Student: A lone histidine sits among aromatic side chains at this site on an Activator of Hsp90 ATPase homologue 1/2-like C-terminal domain-containing protein from Pseudomonadota.

The target is: MTDDNEDLGTIRREADQFTAVLERQLDHPPAAVWAMLTEPGRLVEWLAPGTIELREGGAAKLDFGDSGIIIDSTVTAFEQERIIEYSWSNPGEPLRPLRFEVEPEGDSCRLKLCLKTPVDEDIARSCAGWEAHLMMLMAALEGVPIKFPFERFQSSREAYNDMVPAA

The starting 72-residue minibinder is: SEETIEELEEAAENGDFDKAFEVLSELEEEYPDNEKFVELAFIFILIDAIFFGGKVKDKLKEILKAILEVLE

Folding the sequences together gives this model.
């Protein structure tokens, strides 16, 4: 039976942090999806300019130019075409582990995004933001990139707000 | 349009990033050929949507000010 709302993920509270899982079934080969996650020329189509050293302990830098914002993160887990995880925070800031998993399913794959954030941060906004960026990723995979889907972001944020576990 | 730019100015002044999101979506349709605007709007949307935290709010206001300067 098909889920009525396949785009929504889940949010759990674990040991004073939130853990959220977002999933997408993608009708594209694992290698194509992996390229979207790891190649700078593809990454810029849905997320940000930057560079990633593809190995555990590698540097992952997103550099937003004139804004002065740099996310200087570390690859904390790596398995070629299967797993990449980032600390997703600058040195000295709380860790916000961000993990992508690509699971082959025949000629297609399932993309899972797992994120963890401190409970004093807005997990619903983060989930909605990642939901919107995953839509941009899917569009770029199809060769028809889209702008940030503002209306979907707002509706997703409202839905995720209803899902946030009480303290 | 001038009304839309005024809405962005007001949102930036008030720190109303949800409203800024809405206005930037409209402005992207009005200024698709302004490369610097498009870049800054993309950066704002990305930062606001997935890097929410207390430490970036002042930076978000600075980005909105930079956008307004490009559109003047």
């Amino acid at each position: 039976m098909t889920d009525d709302n396949e785009d929504l993920g889940t949010i759990r509270r674990e040991a004073d942090q939130f853990t959220a899982v977002l999933e997408r079934q993608l009708d594209h080969p694992p290698a194509a999806v992996w390229a979207m996650l790891t190649e700078p020329g593809r990454l810029v189509e849905w997320l940000a300019p930057g560079t990633i050293e593809l190995r555990e302990g590698g540097a992952a830098k997103l550099d937003f130019g004139d804004s002065g914002i740099i996310i200087d993160s570390t690859v904390t887990a790596f398995e070629q075409e299967r797993i990449i995880e980032y600390s997703w925070s600058n040195p000295g800031e709380p860790l916000r582990p961000l993990r992508f998993e690509v699971e082959p399913e025949g000629d297609s794959c399932r993309l899972k995004l797992c994120l963890k954030t401190p409970v004093d941060e807005d997990i619903a906004r983060s989930c909605a933001g990642w939901e919107a960026h995953l839509m941009m990723l899917m569009a770029a995979l199809e060769g028809v990139p889209i702008k940030f889907p503002f209306e979907r972001f707002q509706s997703s944020r409202e839905a995720y707000n209803d899902m946030v576990p009480a303290a | 349009s001038e009304e839309t730019i005024e809405e962005l100015e007001e949102a930036a002044e008030n720190g109303d990033f949800d409203k800024a999101f809405e206005v930037l979506s409209e402005l992207e349709e009005e200024y698709p050929d302004n490369e610097k605007f498009v870049e800054l709007a993309f950066i704002f949307i990305l930062i606001d949507a997935i890097f929410f935290g207390g430490k970036v709010k002042d930076k978000l206001k600075e980005i909105l000010k930079a956008i307004l300067e490009v559109l003047e």

How are its mutations assessed?

Tutor: The structures, and every verdict on whether binding rises, falls or holds, come from computation rather than measurement.

Student: In binder helix 3, Asp48 forms a salt bridge with target Arg125, and Ala49 touches target Phe153. What does D48Y/A49S do?

Tutor: Predicted binding is much stronger, and this becomes the working design. Tyr48 lies against target Arg125 and Phe153 and hydrogen-bonds to Arg157, while Ser49 hydrogen-bonds to that target histidine, His133. Broader packing and a polar partner for the histidine may both contribute.

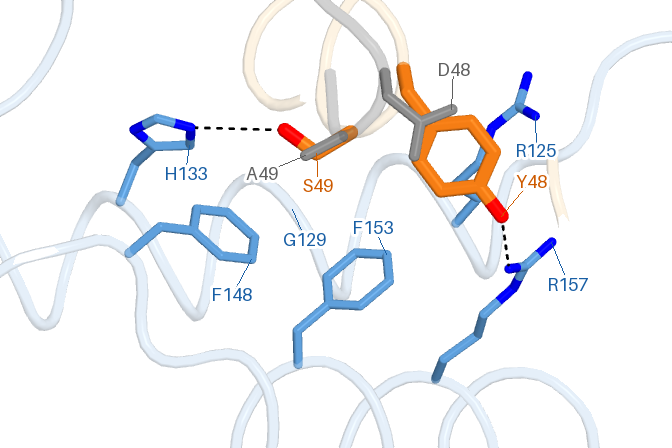
D48Y/A49S near target Arg125, His133, Phe153 and Arg157, with old side chains gray, new ones orange and target residues blue. These views use one predicted model apiece and draw its polar contacts as dashes; the description keeps to bonds found in a majority of the models.

Student: What about S49A/F52K? Ser49 has that histidine bond, and the binder's loop residue Phe52 touches target Thr117, Glu121 and Ser126.

Tutor: The calculation disfavors it. Alanine cannot keep the bond, and Lys52 brings positive charge near target Arg125. Either could be responsible.

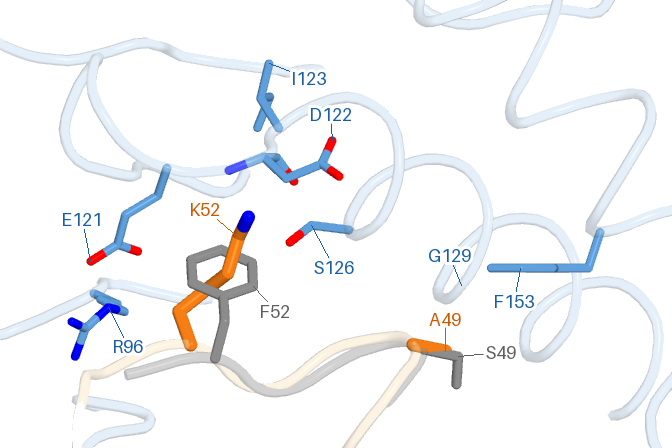
S49A/F52K near target Arg96, Glu121 and Phe153.

Student: Binder Ile47 meets target Ile70, and Phe51 meets target Ile71 and Trp88. How does I47V/F51Y fare?

Tutor: It is predicted to be harmless but no gain, so the working design stays. Val47 only grazes target Ile70, while Tyr51 contacts target Ile70 and Ile71, perhaps compensating.

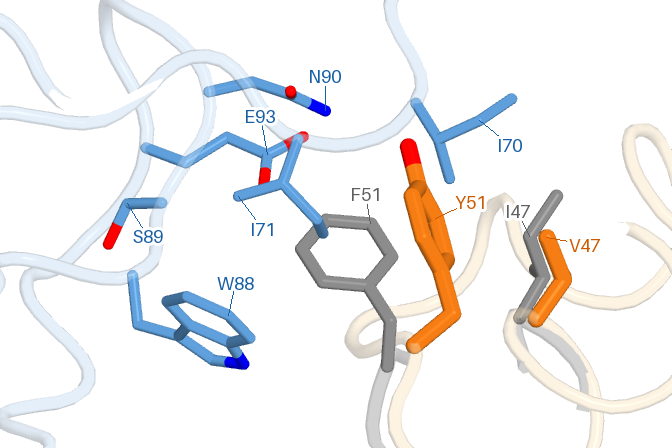
I47V/F51Y near target Ile70, Ile71 and Trp88.

Student: And D18S/E39K/I43A/S49F? The old residues respectively pair with target Arg157, brush Ser67, touch Phe64 and bond to His133.

Tutor: It is expected to reduce affinity sharply. No reliable placement emerges, so there are no contacts to read. Phenylalanine may overfill position 49, but the other mutations cloud the cause.

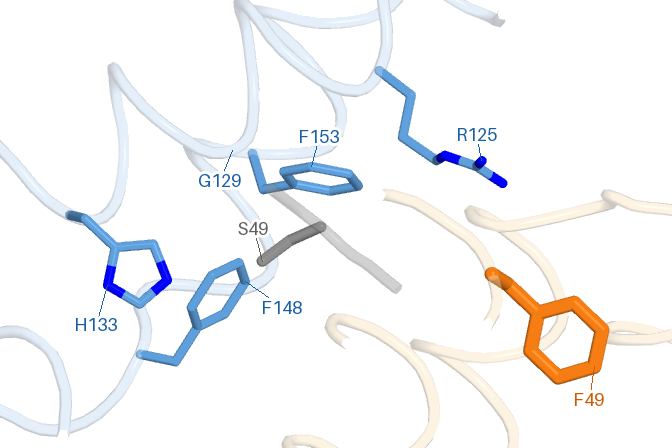
S49F overlaid on the earlier design's pose, near target Gly129, His133 and Phe148.

Student: Consider A41L/F42E/I45T/F52S. Ala41 has no steady partner, Phe42 touches target Phe64, Ile45 spans target Phe148 and Phe150, and Phe52 rests by target Glu121.

Tutor: This is superior by the score and is carried forward. Ser52 hydrogen-bonds to target Arg96 and Glu121, Thr45 retains target Phe148, and Leu41 and Glu42 make no lasting contact. A small hydroxyl plausibly suits the charged patch by the loop, though no mutation is isolated.

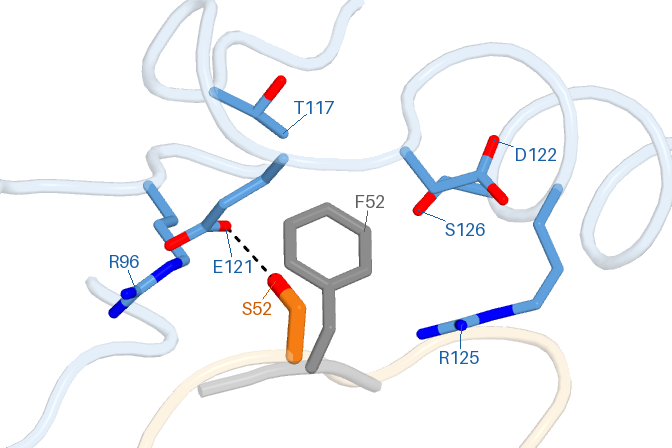
F52S near target Arg96, Glu121 and Arg125.

Student: What follows from E22Y/S49L/K59V? Glu22 skims target Gln154, Ser49 bonds to target His133, and Lys59 bonds to the backbone of target Ile70.

Tutor: Predicted binding is far weaker. Leu49 presses against target Gly129 without the histidine bond, binder Ile50 loses that glycine, and Val59 has no steady contact. Bulk at 49 may displace the helix.

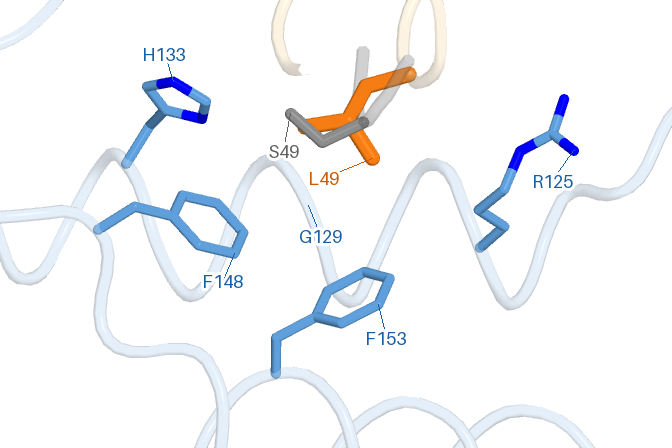
S49L near target Gly129, His133 and Phe153.

Student: How about Y48D/S52Q? Tyr48 engages target Arg125, Phe153 and Arg157, and Ser52 bonds to target Arg96 and Glu121.

Tutor: The calculation strongly disfavors it. Asp48 regains the salt bridge to target Arg125 but loses Phe153 and Arg157, while Gln52 bonds to target Asp122 and Ser126 instead. A charge pair may not replace the ring's coverage, although glutamine could share the blame.

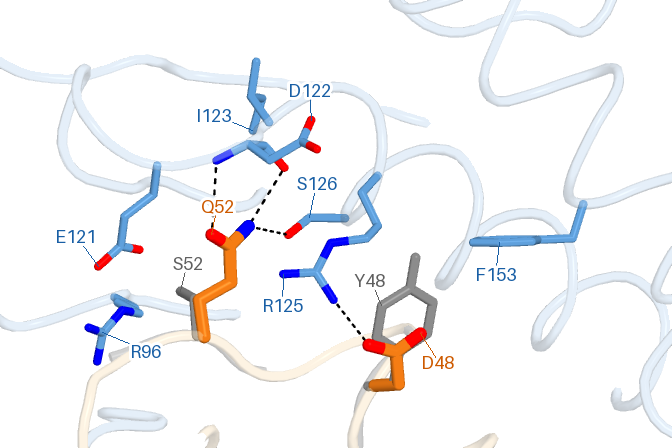
Y48D/S52Q near target Asp122, Arg125 and Phe153.

Student: Binder Val38 has no regular contact, and Lys59, in helix 4, has its bond to the target backbone. What does V38Q/K59L bring?

Tutor: It is expected to enhance affinity and becomes the working design. Leu59 settles against target Ile69, while Gln38 just reaches target Lys147. Matching an aliphatic loop residue with leucine is a plausible benefit.

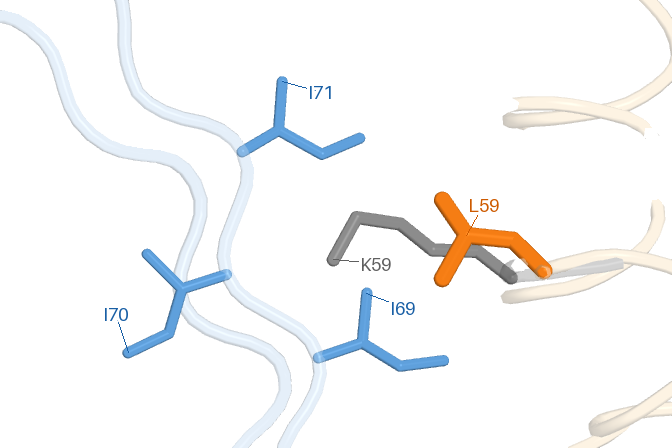
K59L near target Ile69, Ile70 and Ile71.

Student: And E28D/T45S/S49M/I50L? Glu28 pairs with target Lys147, Thr45 and Ser49 touch target Phe148, and Ile50 covers target Gly129 and Trp130.

Tutor: That design is far inferior by the score. The shorter Asp28 and Ser45 lose their contacts, while Met49 and Leu50 keep their neighbors and Leu50 adds target His133. Lost reach and crowding at 49 are both possible causes.

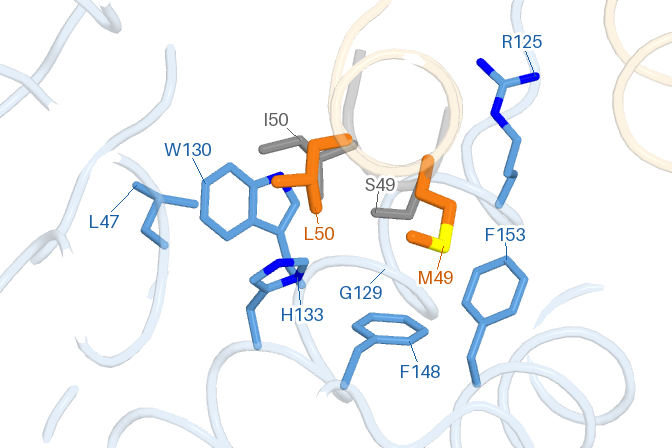
S49M/I50L near target Gly129, Trp130 and His133.

Student: In E29K/E30I/L46I, neither helix 2 glutamate has a steady partner, and Leu46 touches target Leu47, Phe64 and His133. What happens?

Tutor: The set is predicted to be helpful and is kept. Lys29 forms a salt bridge with target Glu151, Ile46 fits against target Ala48 and Phe64, and binder Ile50 gains a backbone hydrogen bond to target Trp88. The added charge pair and adjusted packing could each matter; Ile30 makes no steady contact.

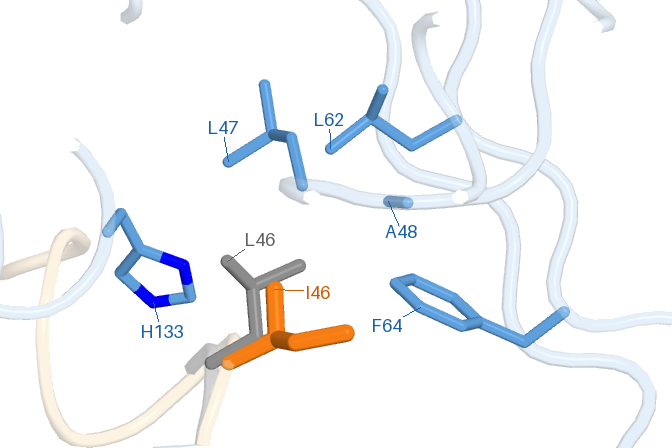
L46I near target Leu47, Ala48 and Phe64.

Student: Binder Phe21 contacts target Phe148, Phe150 and Phe153, and Thr45 touches the first of those. What about F21M/T45W?

Tutor: Predicted binding is weaker. Met21 loses target Phe148, Trp45 covers target Phe148 and Phe150, and the salt bridges from binder Glu28 and Lys29 disappear. Repacking this aromatic cluster may shift helix 2.

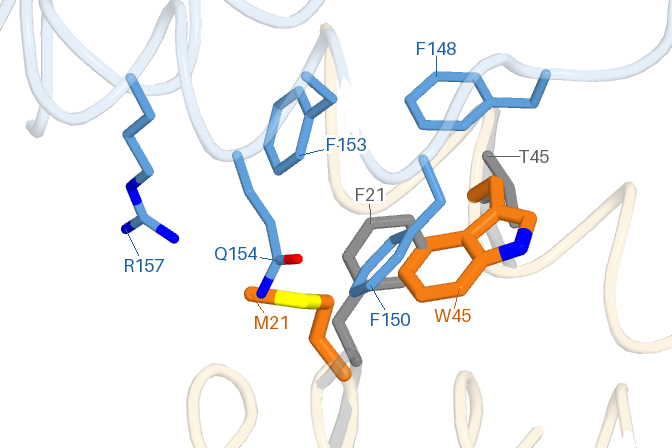
F21M/T45W near target Phe148, Phe150 and Phe153.

Student: How does D18Q/F51E compare? Asp18 pairs with target Arg157, close to target Asp122, and Phe51 nestles among target Leu62, Ile71 and Trp88.

Tutor: It is predicted to be harmful. Gln18 trades the salt bridge for a hydrogen bond, and Glu51 loses target Leu62 and Ile71. A carboxylate probably suits that hydrophobic pocket poorly.

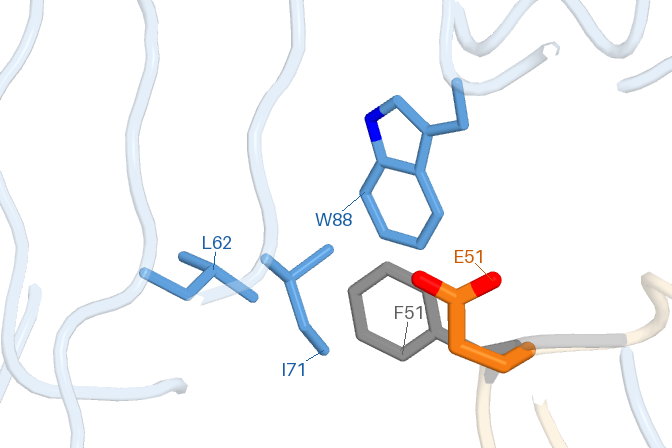
F51E near target Leu62, Ile71 and Trp88.

Student: And E28D/S49R, where Glu28 reaches target Lys147 and Phe150, and Ser49 bonds to target His133?

Tutor: It is expected to reduce affinity greatly. Asp28 loses the salt bridge, and Arg49 lies among target Gly129, Phe148 and Phe153 without the histidine bond. Every large residue at 49 accompanies a steep decline, suggesting tight space, though none appears alone.

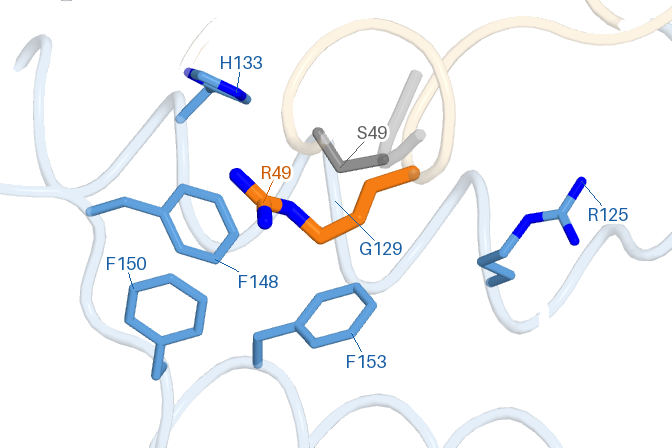
S49R near target Gly129, His133 and Phe148.

Student: D18E/F21R changes the binder's partners for target Arg157 and the phenylalanine cluster. What is the verdict?

Tutor: It is inferior by the score. Glu18 preserves the salt bridge, but Arg21 keeps only target Phe150. Lost aromatic packing seems the likelier cause.

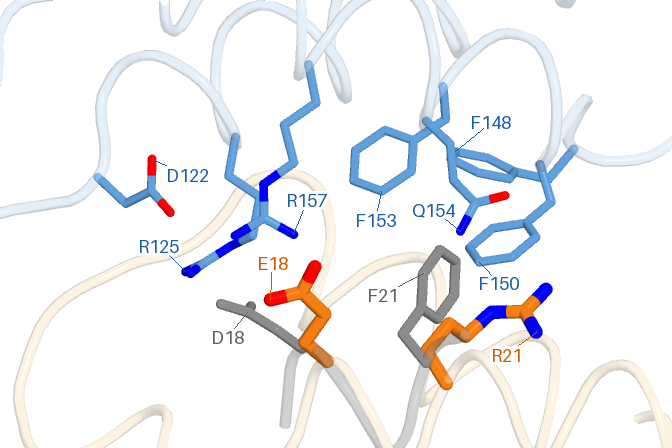
D18E/F21R near target Phe148, Phe150, Phe153 and Arg157.

Student: What of S25A/E28K/Y48W? Ser25 touches target Phe150, Glu28 pairs with target Lys147, and Tyr48 bonds to target Arg157.

Tutor: The calculation disfavors it. All those interactions vanish, although Trp48 still rests on target Arg125 and Phe153. The missing hydroxyl and the reversed charge may both cost something.

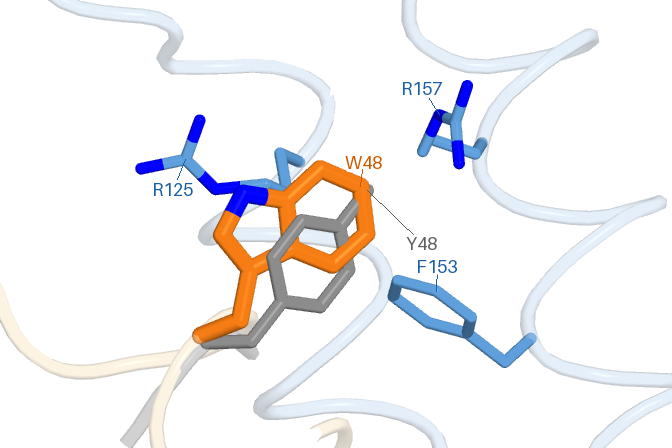
Y48W near target Arg125, Phe153 and Arg157.

Student: With binder Ser25 on target Phe150 and Phe51 in its hydrophobic pocket, how does S25Y/F51W do?

Tutor: Predicted binding is essentially unchanged, and the working design stands. Tyr25 keeps target Phe150, while Trp51 retains target Ile71 and Trp88 and exchanges Leu62 for Ser89. The pocket seems to accept various aromatics.

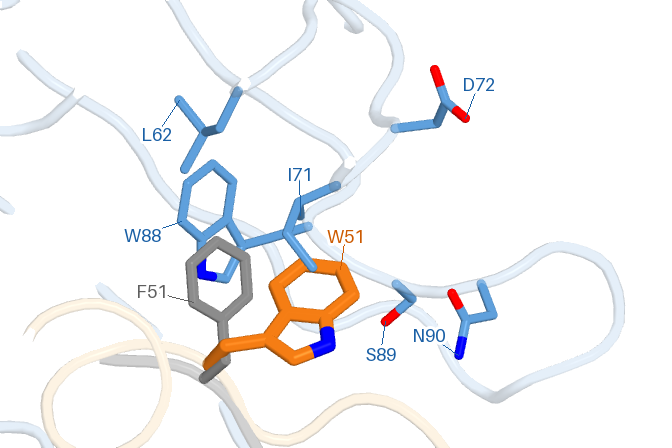
F51W near target Ile71, Trp88 and Ser89.

Student: And F21K/I46Y? Phe21 sits in the phenylalanine cluster, and Ile46 against target Ala48 and Phe64.

Tutor: It is predicted to be very harmful, and the binder's position becomes uncertain. Contacts cannot explain this, but charge amid aromatics and excess bulk at 46 are reasonable suspects.

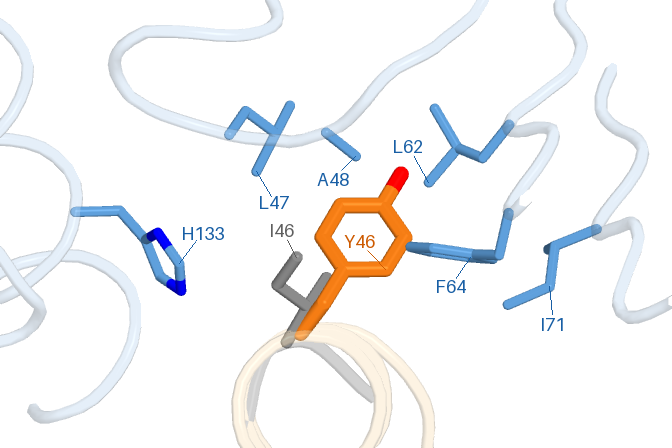
I46Y overlaid on the earlier design's pose, near target Ala48, Phe64 and His133.

Student: Binder Glu22 grazes target Gln154, and Thr45 meets target Phe148. What does E22N/T45I do?

Tutor: It is expected to reduce affinity. Asn22 gains a hydrogen bond to target Gln154 and Ile45 adds target Phe150, so the local contacts do not explain it. Binder Ile50 loses its links to target Trp88 and His133, which might outweigh those gains.

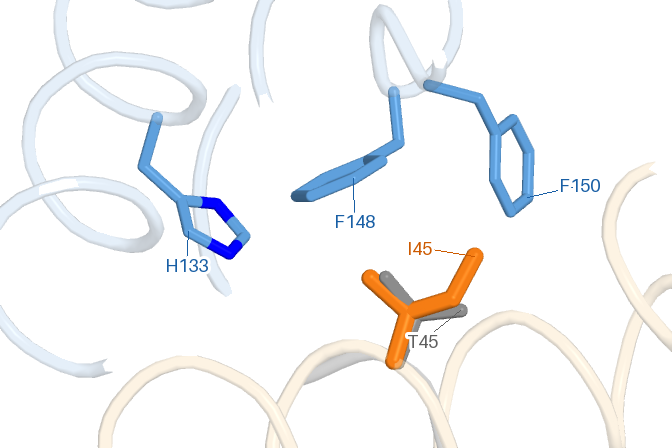
T45I near target His133, Phe148 and Phe150.

Student: Which design comes out best overall?

Tutor: The one combining D48Y/A49S, A41L/F42E/I45T/F52S, V38Q/K59L and E29K/E30I/L46I, whose predicted binding is far stronger than the starting design's.

Its sequence is: SEETIEELEEAAENGDFDKAFEVLSELEKIYPDNEKFQELLEIFTIIYSIFSGGKVKDLLKEILKAILEVLE

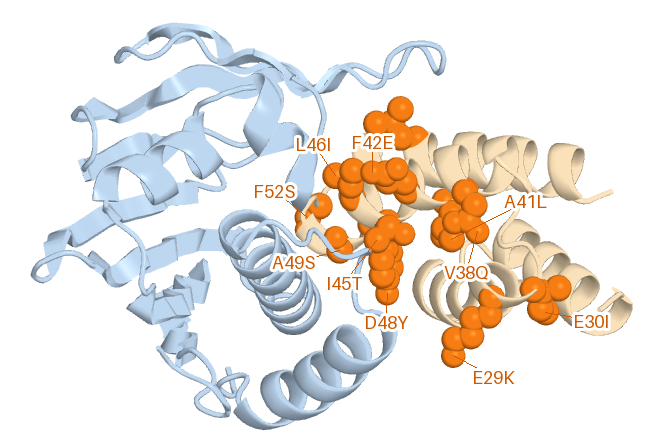
The final complex, with the target pale blue, the binder pale orange and side chains that differ from the start as orange spheres.

Student: What does this target want from a binder?

Tutor: Because the mutations come in groups, each preference is an inference. The predictions favor a core on helix 3 and the following loop: Tyr48 across target Arg125, Phe153 and Arg157, a small Ser49 bonding to target His133, Ile46 against target Phe64, and Ile50 over target Gly129 and Trp130. They also favor an aromatic at 51 beside target Ile71 and Trp88, and small polar residues at 45 and 52.

Around that core, they favor Phe21 in the target's phenylalanine cluster, Leu59 against target Ile69, and binder Asp18, Glu28 and Lys29 opposite target Arg157, Lys147 and Glu151 respectively. They argue against charge at 21 or 51, shortening or reversing the acid at 28, a large ring at 46 and, most consistently, bulk at 49.